Designing an antibody against an acyl carrier protein

An aspartate on a helix of the target, the acyl carrier protein of Photorhabdus luminescens, stood out at this site, ringed by hydrogen bonds from the starting antibody's VH domain.

Target sequence: MNQLEIVARESLVASLTISITAQAISLQENMSDAYGLTSLNKVLFITSLCNKMKIDLSRFTEDDLENMRTLGNVIDILSAHAAT

Starting antibody Fv: VH: QVQLVQSGAEVKKPGASVKVSCKASGYDFTNFNLSWVRQAPGQGIEWMGWIGPAGGSTNYAQKVQGRVTMTTDRSTSTAYMDLRSLRSDDTAVYYCARLPNKFFAPINPEYRRIVWGQGTTVTVSS VL: DVVMTQSPLSLPVTLGQPASISCRSSQSLLDSNGDNYLNWFQQRPGQSPRRLIYKASNRDSGVPDRFSGSGSGTDFTLKISRVEAEDVGFYYCMQSFGLRRTFGGGTKVEIK

The two are predicted to dock like this:
Amino acid sequence: MNQLEIVARESLVASLTISITAQAISLQENMSDAYGLTSLNKVLFITSLCNKMKIDLSRFTEDDLENMRTLGNVIDILSAHAAT
Amino acid sequence: QVQLVQSGAEVKKPGASVKVSCKASGYDFTNFNLSWVRQAPGQGIEWMGWIGPAGGSTNYAQKVQGRVTMTTDRSTSTAYMDLRSLRSDDTAVYYCARLPNKFFAPINPEYRRIVWGQGTTVTVSS
Amino acid sequence: DVVMTQSPLSLPVTLGQPASISCRSSQSLLDSNGDNYLNWFQQRPGQSPRRLIYKASNRDSGVPDRFSGSGSGTDFTLKISRVEAEDVGFYYCMQSFGLRRTFGGGTKVEIK
Repeated sequence: MNQLEIVARESLVASLTISITAQAISLQENMSDAYGLTSLNKVLFITSLCNKMKIDLSRFTEDDLENMRTLGNVIDILSAHAAT
Repeated sequence: QVQLVQSGAEVKKPGASVKVSCKASGYDFTNFNLSWVRQAPGQGIEWMGWIGPAGGSTNYAQKVQGRVTMTTDRSTSTAYMDLRSLRSDDTAVYYCARLPNKFFAPINPEYRRIVWGQGTTVTVSS
Repeated sequence: DVVMTQSPLSLPVTLGQPASISCRSSQSLLDSNGDNYLNWFQQRPGQSPRRLIYKASNRDSGVPDRFSGSGSGTDFTLKISRVEAEDVGFYYCMQSFGLRRTFGGGTKVEIK
């Protein structure tokens, strides 16, 4: 499991109101539907994750955030955004 | 050894579709995004899009949006680029590329390297 | 999308002499951390592209030190300090600031 996935799982868990382990998060489940991630907490989650991974938030569009529906989507989009 | 091996050359008529495959070996397929580019004869390189295998996320160049679908099959470590409604100006060599993943760099510096497929010639003619 | 403009389109050079290629973007490629998301690729005749430079000035692994990149924001330069026969081919800049990539139109380097 690469560092981005590890930190992403931990950051998501920290942004949820339910009790769940980082290992129990599915990469394919809709985060709102499966885990109750609110729109506000999604913004906080992505902000926290980008800060930890040193990813500049100004490089994201609103559509980028909207396409982050599953944790797998978050990993894909951040990997592409940081691919240099 | 890390490799991307693409499917063979294709000859198509206008209006048809083409599906180019890109089979990965020598690394964990799910850890890297893949990009597709193309190059028409005598022309520059054109970026077409990328796909992420972790969640199946895609991003396409505006010029091909609506005509292209990129997919992966994790069980065979293969990426696909399906281009529909072909026109003569889609004649090109199509390349897949494994994008770097800097989040593995301390473990394996190979993961910072772009790996290219050999290219697939697609000819669209009447 | 970000438009990338290269000059010159054709660059005839003498072996052993320097070469310089310019790339300009329609938008700044500089992020808040001071990184410029500009890449240089080389394509030799009949081959797949090869990345030479990433983040404006960092040489990729295995790239000879005669290649160097410079610039920031919207204006970037690739330099070859002494052109060798193997350097013949096309050179492309590419921006990677956002999720959508854009290549420059290319510069053909050839020996005169």

Computation supplied every structure and every change in binding described here, and no measurement confirmed them. Numbering runs sequentially along each chain. Antibody residues are marked VH or VL, and all others belong to the target.

The ringed aspartate was Asp76, held by CDR-H2. CDR-H3 lay against Ala82, Ala83 and a patch around Leu4, while VL chiefly met Asp56 and Arg59. Each candidate made one replacement in the parent, the best design up to that point.

Candidate 1 put lysine in place of VL Asn33, a CDR-L1 residue that only grazed Lys54. The replacement was expected to help, and this candidate became the parent. The lysine rested against Asp56 and hydrogen-bonded to it through its backbone. A positive charge may also have suited a spot where Asp56 and VL Asp31 lay close together.

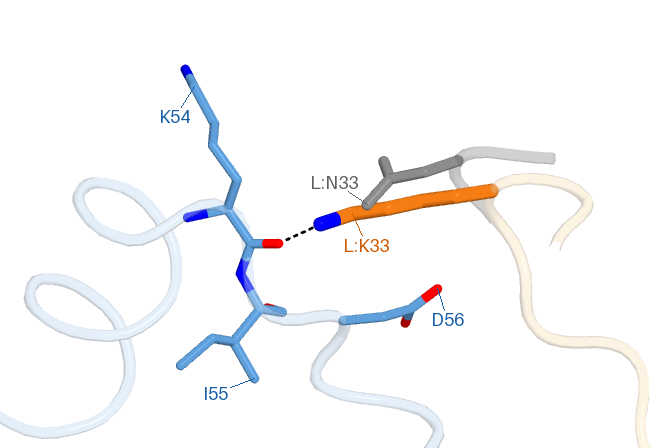
Lysine in place of VL Asn33 near Lys54, Ile55 and Asp56, with the old side chain gray, the new one orange and the target's residues blue. These views use one predicted model apiece and draw its polar contacts as dashes; some don't hold up in repeat predictions, and the text doesn't count them.

Candidate 2 had phenylalanine in place of VL Tyr37, which lay against Arg59 and Thr84 from CDR-L1. Predicted binding hardly moved, so the parent stayed. The ring still met Arg59, though the Thr84 contact and the bond from VL Lys33 to Asp56 disappeared. The hydroxyl seemed dispensable.

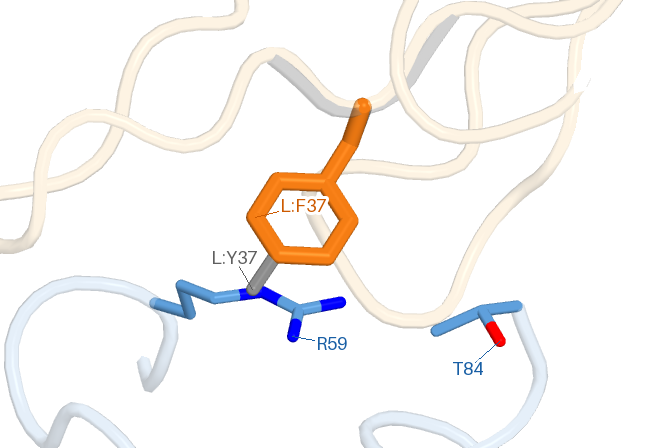
Phenylalanine in place of VL Tyr37, with Arg59 and Thr84.

Candidate 3 tried lysine in place of VH Trp50, whose CDR-H2 ring covered Asp76, Ile77 and Ala80. This was expected to hurt badly and was discarded. No reliable bound arrangement emerged. A flexible, charged chain was probably a poor substitute for a broad ring over this partly nonpolar helix face.

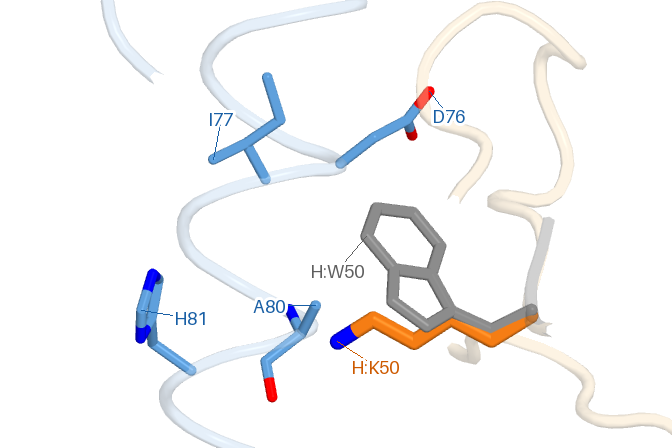
Lysine in place of VH Trp50, laid onto the parent's pose beside Asp76, Ile77, Ala80 and His81.

Candidate 4 introduced aspartate in place of VH Gly55, whose backbone hydrogen-bonded to Asp76. A large loss of binding was predicted, and the glycine stayed. The complex could not be modelled with confidence. The turn may have needed glycine's small size or backbone freedom, and a negative charge near Asp76 could have added repulsion.

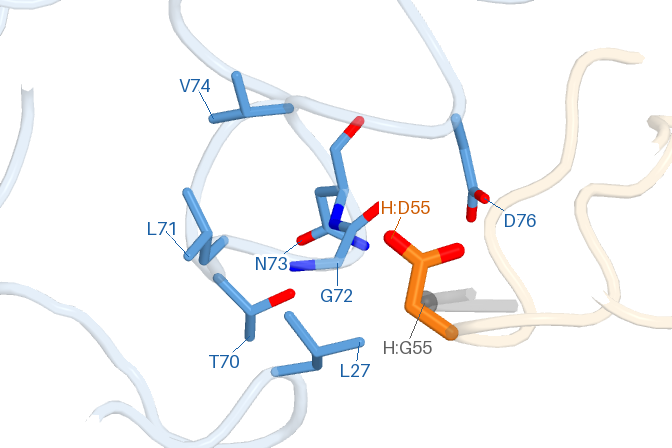
Aspartate in place of VH Gly55, laid onto the parent's pose near Leu27, Gly72, Asn73 and Asp76.

Candidate 5 carried asparagine in place of VH Arg112, a CDR-H3 residue with no lasting hold on the target. It was expected to help and became the new parent. The asparagine made no stable contact either, so the contacts did not explain the gain.

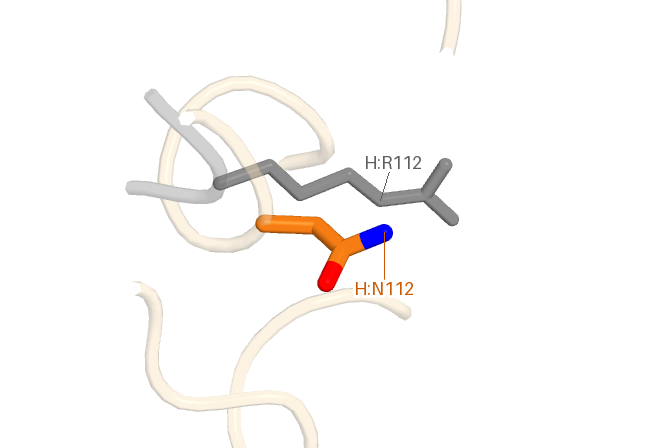
Asparagine in place of VH Arg112, with no target residue close enough to be drawn.

Candidate 6 set serine in place of VH Gly52, which just brushed Asp76 from CDR-H2. Expected to hurt severely, it was not kept. The serine touched Asp76 and hydrogen-bonded to it, but VH Trp50 lost Asp76 and Ile77, and VH Ala54 lost Ile75. Even a small side chain apparently pushed the loop off the helix, costing more than the new bond returned.

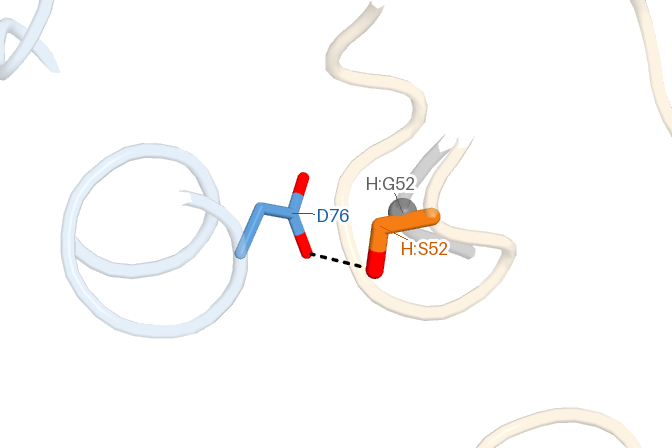
Serine in place of VH Gly52, with Asp76.

Candidate 7 used valine in place of VH Ala54, which touched Ile75 and gave Asp76 a backbone hydrogen bond. Here the replacement was expected to help, and it was carried forward. Both interactions persisted. The larger, branched side chain plausibly covered nonpolar Ile75 more fully without disturbing the turn.

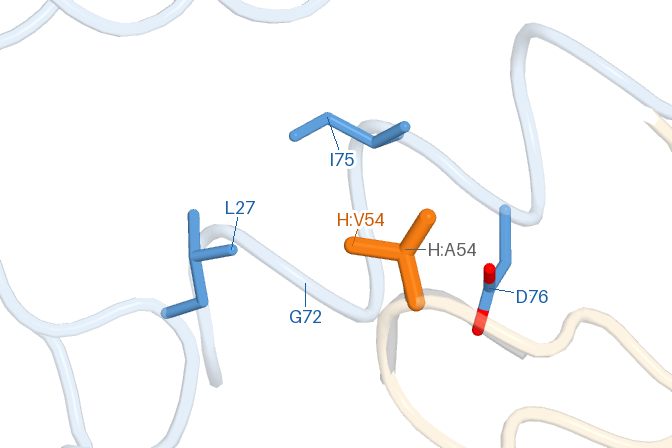
Valine in place of VH Ala54, with Leu27, Gly72, Ile75 and Asp76.

Candidate 8 placed proline in place of VH Gly55, again at the backbone bond to Asp76. It was expected to hurt greatly, leaving the parent unchanged. No trustworthy complex was obtained. Proline lacks the amide hydrogen for that bond, but the similar result with aspartate suggested a broader need for glycine's compactness or flexibility.

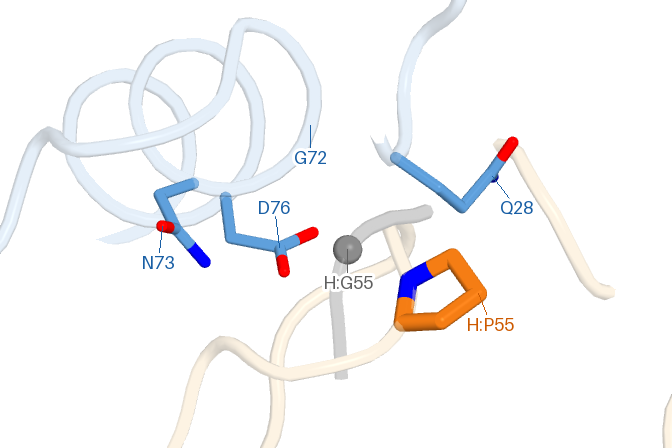
Proline in place of VH Gly55, laid onto the parent's pose near Gln28, Gly72, Asn73 and Asp76.

Candidate 9 had isoleucine in place of VH Lys102, a CDR-H3 residue that touched Ala82 and bonded to it backbone to backbone. The expected effect was neutral, and the lysine was retained. Isoleucine preserved both interactions, and VL Arg51 gained a hydrogen bond to Thr84. The main chain probably mattered more here than the charge.

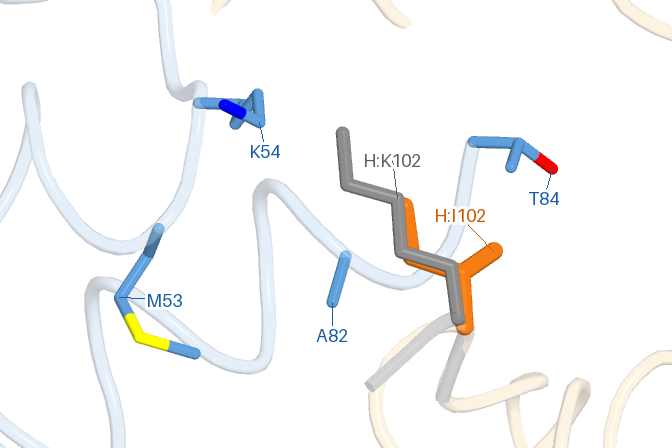
Isoleucine in place of VH Lys102, with Met53, Lys54, Ala82 and Thr84.

Candidate 10 tested asparagine in place of VH Gly56, another backbone partner of Asp76. It was expected neither to help nor to hurt, and was set aside. The backbone bond survived. Asparagine can adopt turn conformations usually left to glycine, which may explain the tolerance.

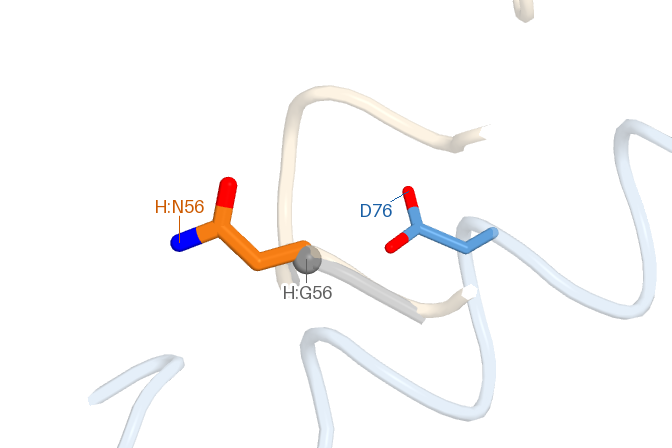
Asparagine in place of VH Gly56, with Asp76.

Candidate 11 put valine in place of VL Leu99, which reached Asp64, Ile77 and His81 from CDR-L3. Modelled binding stayed about level, and the parent stood. The shorter chain met Ala80 and His81 instead, while VL Tyr37 lost a hydrogen bond to Arg59. Either aliphatic residue seemed adequate.

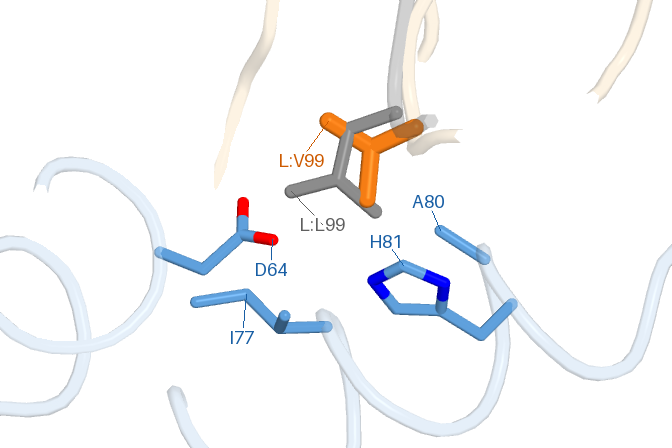
Valine in place of VL Leu99, with Asp64, Ile77, Ala80 and His81.

Candidate 12 brought isoleucine in place of VL Phe97, a CDR-L3 residue that lay along Ser58 and Arg59 and bonded to the latter through its backbone. Little change was expected, so it was not adopted. Only the backbone bond remained at this position. VL Asp31 and VL Lys33 lost interactions with Asp56, and VL Leu99 left Ile77. New contacts, from VH Val54 to Leu27 and VL Ser32 to Ser58, perhaps compensated.

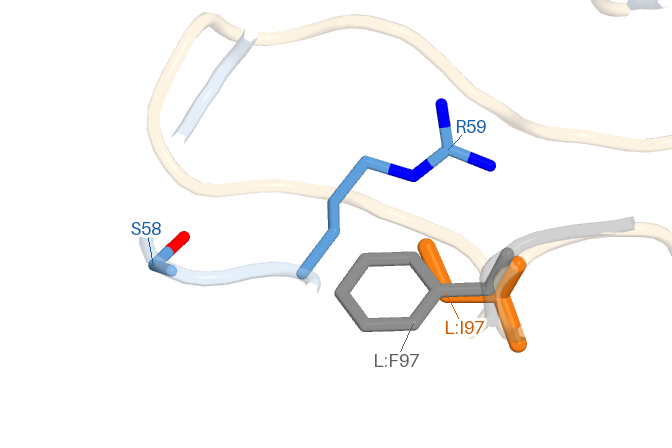
Isoleucine in place of VL Phe97, with Ser58 and Arg59.

Candidate 13 tried tyrosine in place of VH Lys102, the partner of Ala82. The prediction was essentially unchanged, as was the parent. Tyrosine kept the Ala82 interactions, reached Ala83 and hydrogen-bonded to Thr84. VH Phe103 and VH Phe104 gained Gln3, but the former lost Ile55 and Ala82. As with isoleucine, the preserved backbone bond seemed to count more than the side chain.

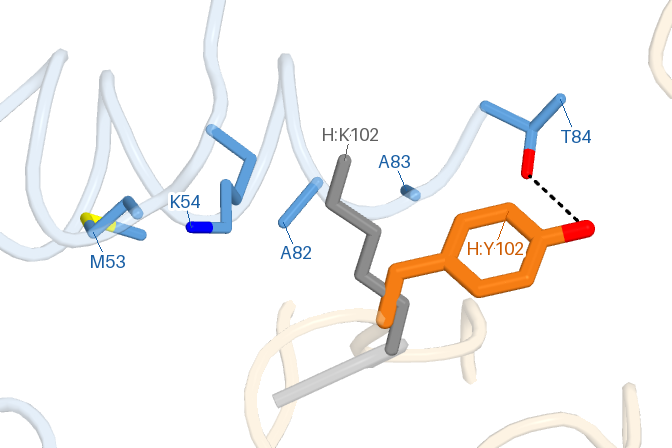
Tyrosine in place of VH Lys102, with Met53, Lys54, Ala82, Ala83 and Thr84.

Candidate 14 had serine in place of VL Asp31, which touched Arg59 and Asp56 from CDR-L1 despite sharing the latter's charge. No appreciable effect was expected, and the aspartate remained. Serine hydrogen-bonded to Asp56 but no longer reached Arg59. Relief from repulsion may have been offset by losing that oppositely charged neighbor.

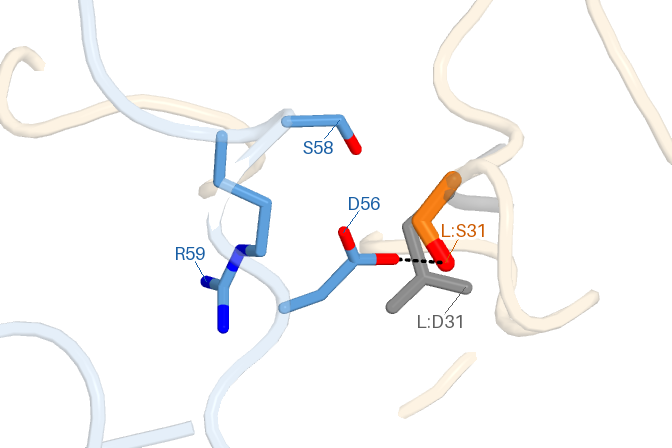
Serine in place of VL Asp31, with Asp56, Ser58 and Arg59.

Candidate 15 set asparagine in place of VL Ser32, which bonded to Asp56 through both backbone and hydroxyl. Predicted binding was much the same, and the serine stayed. Asparagine kept the backbone bond and leaned on Asp56, suggesting that the side-chain bond was replaceable.

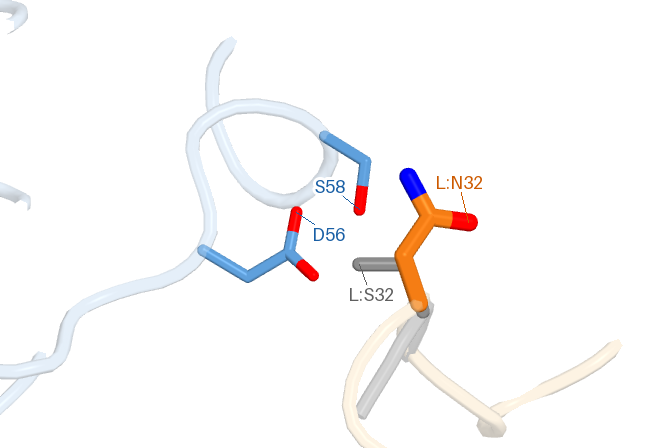
Asparagine in place of VL Ser32, with Asp56 and Ser58.

The best design overall was candidate 7, combining VL Lys33, VH Asn112 and VH Val54. It was expected to bind far better than the starting antibody, and its interface was modelled with confidence.

Final antibody Fv: VH: QVQLVQSGAEVKKPGASVKVSCKASGYDFTNFNLSWVRQAPGQGIEWMGWIGPVGGSTNYAQKVQGRVTMTTDRSTSTAYMDLRSLRSDDTAVYYCARLPNKFFAPINPEYNRIVWGQGTTVTVSS VL: DVVMTQSPLSLPVTLGQPASISCRSSQSLLDSKGDNYLNWFQQRPGQSPRRLIYKASNRDSGVPDRFSGSGSGTDFTLKISRVEAEDVGFYYCMQSFGLRRTFGGGTKVEIK

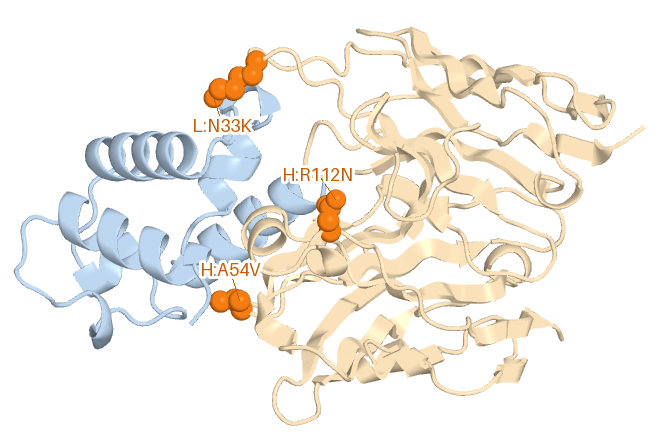
The whole final complex, with the target pale blue, the antibody pale orange and side chains that differ from the start as orange spheres.

The predictions favored a close fit of CDR-H2 around Asp76, with backbone hydrogen bonds from VH 54 to 56, glycine at VH 52 and 55, tryptophan at VH 50 over Ile77 and Ala80, and valine at VH 54 against Ile75. They also favored lysine at VL 33 beside Asp56 and, for unexplained reasons, asparagine at VH 112. Backbone bonds from VL 32 to Asp56, VL 97 to Arg59 and VH 102 to Ala82 persisted with each side chain tried. Either aromatic ring served at VL 37, and either aliphatic chain at VL 99. The changes to avoid, on these predictions, were those that disturbed the grip around Asp76: lysine at VH 50, aspartate or proline at VH 55, and serine at VH 52, despite its added hydrogen bond.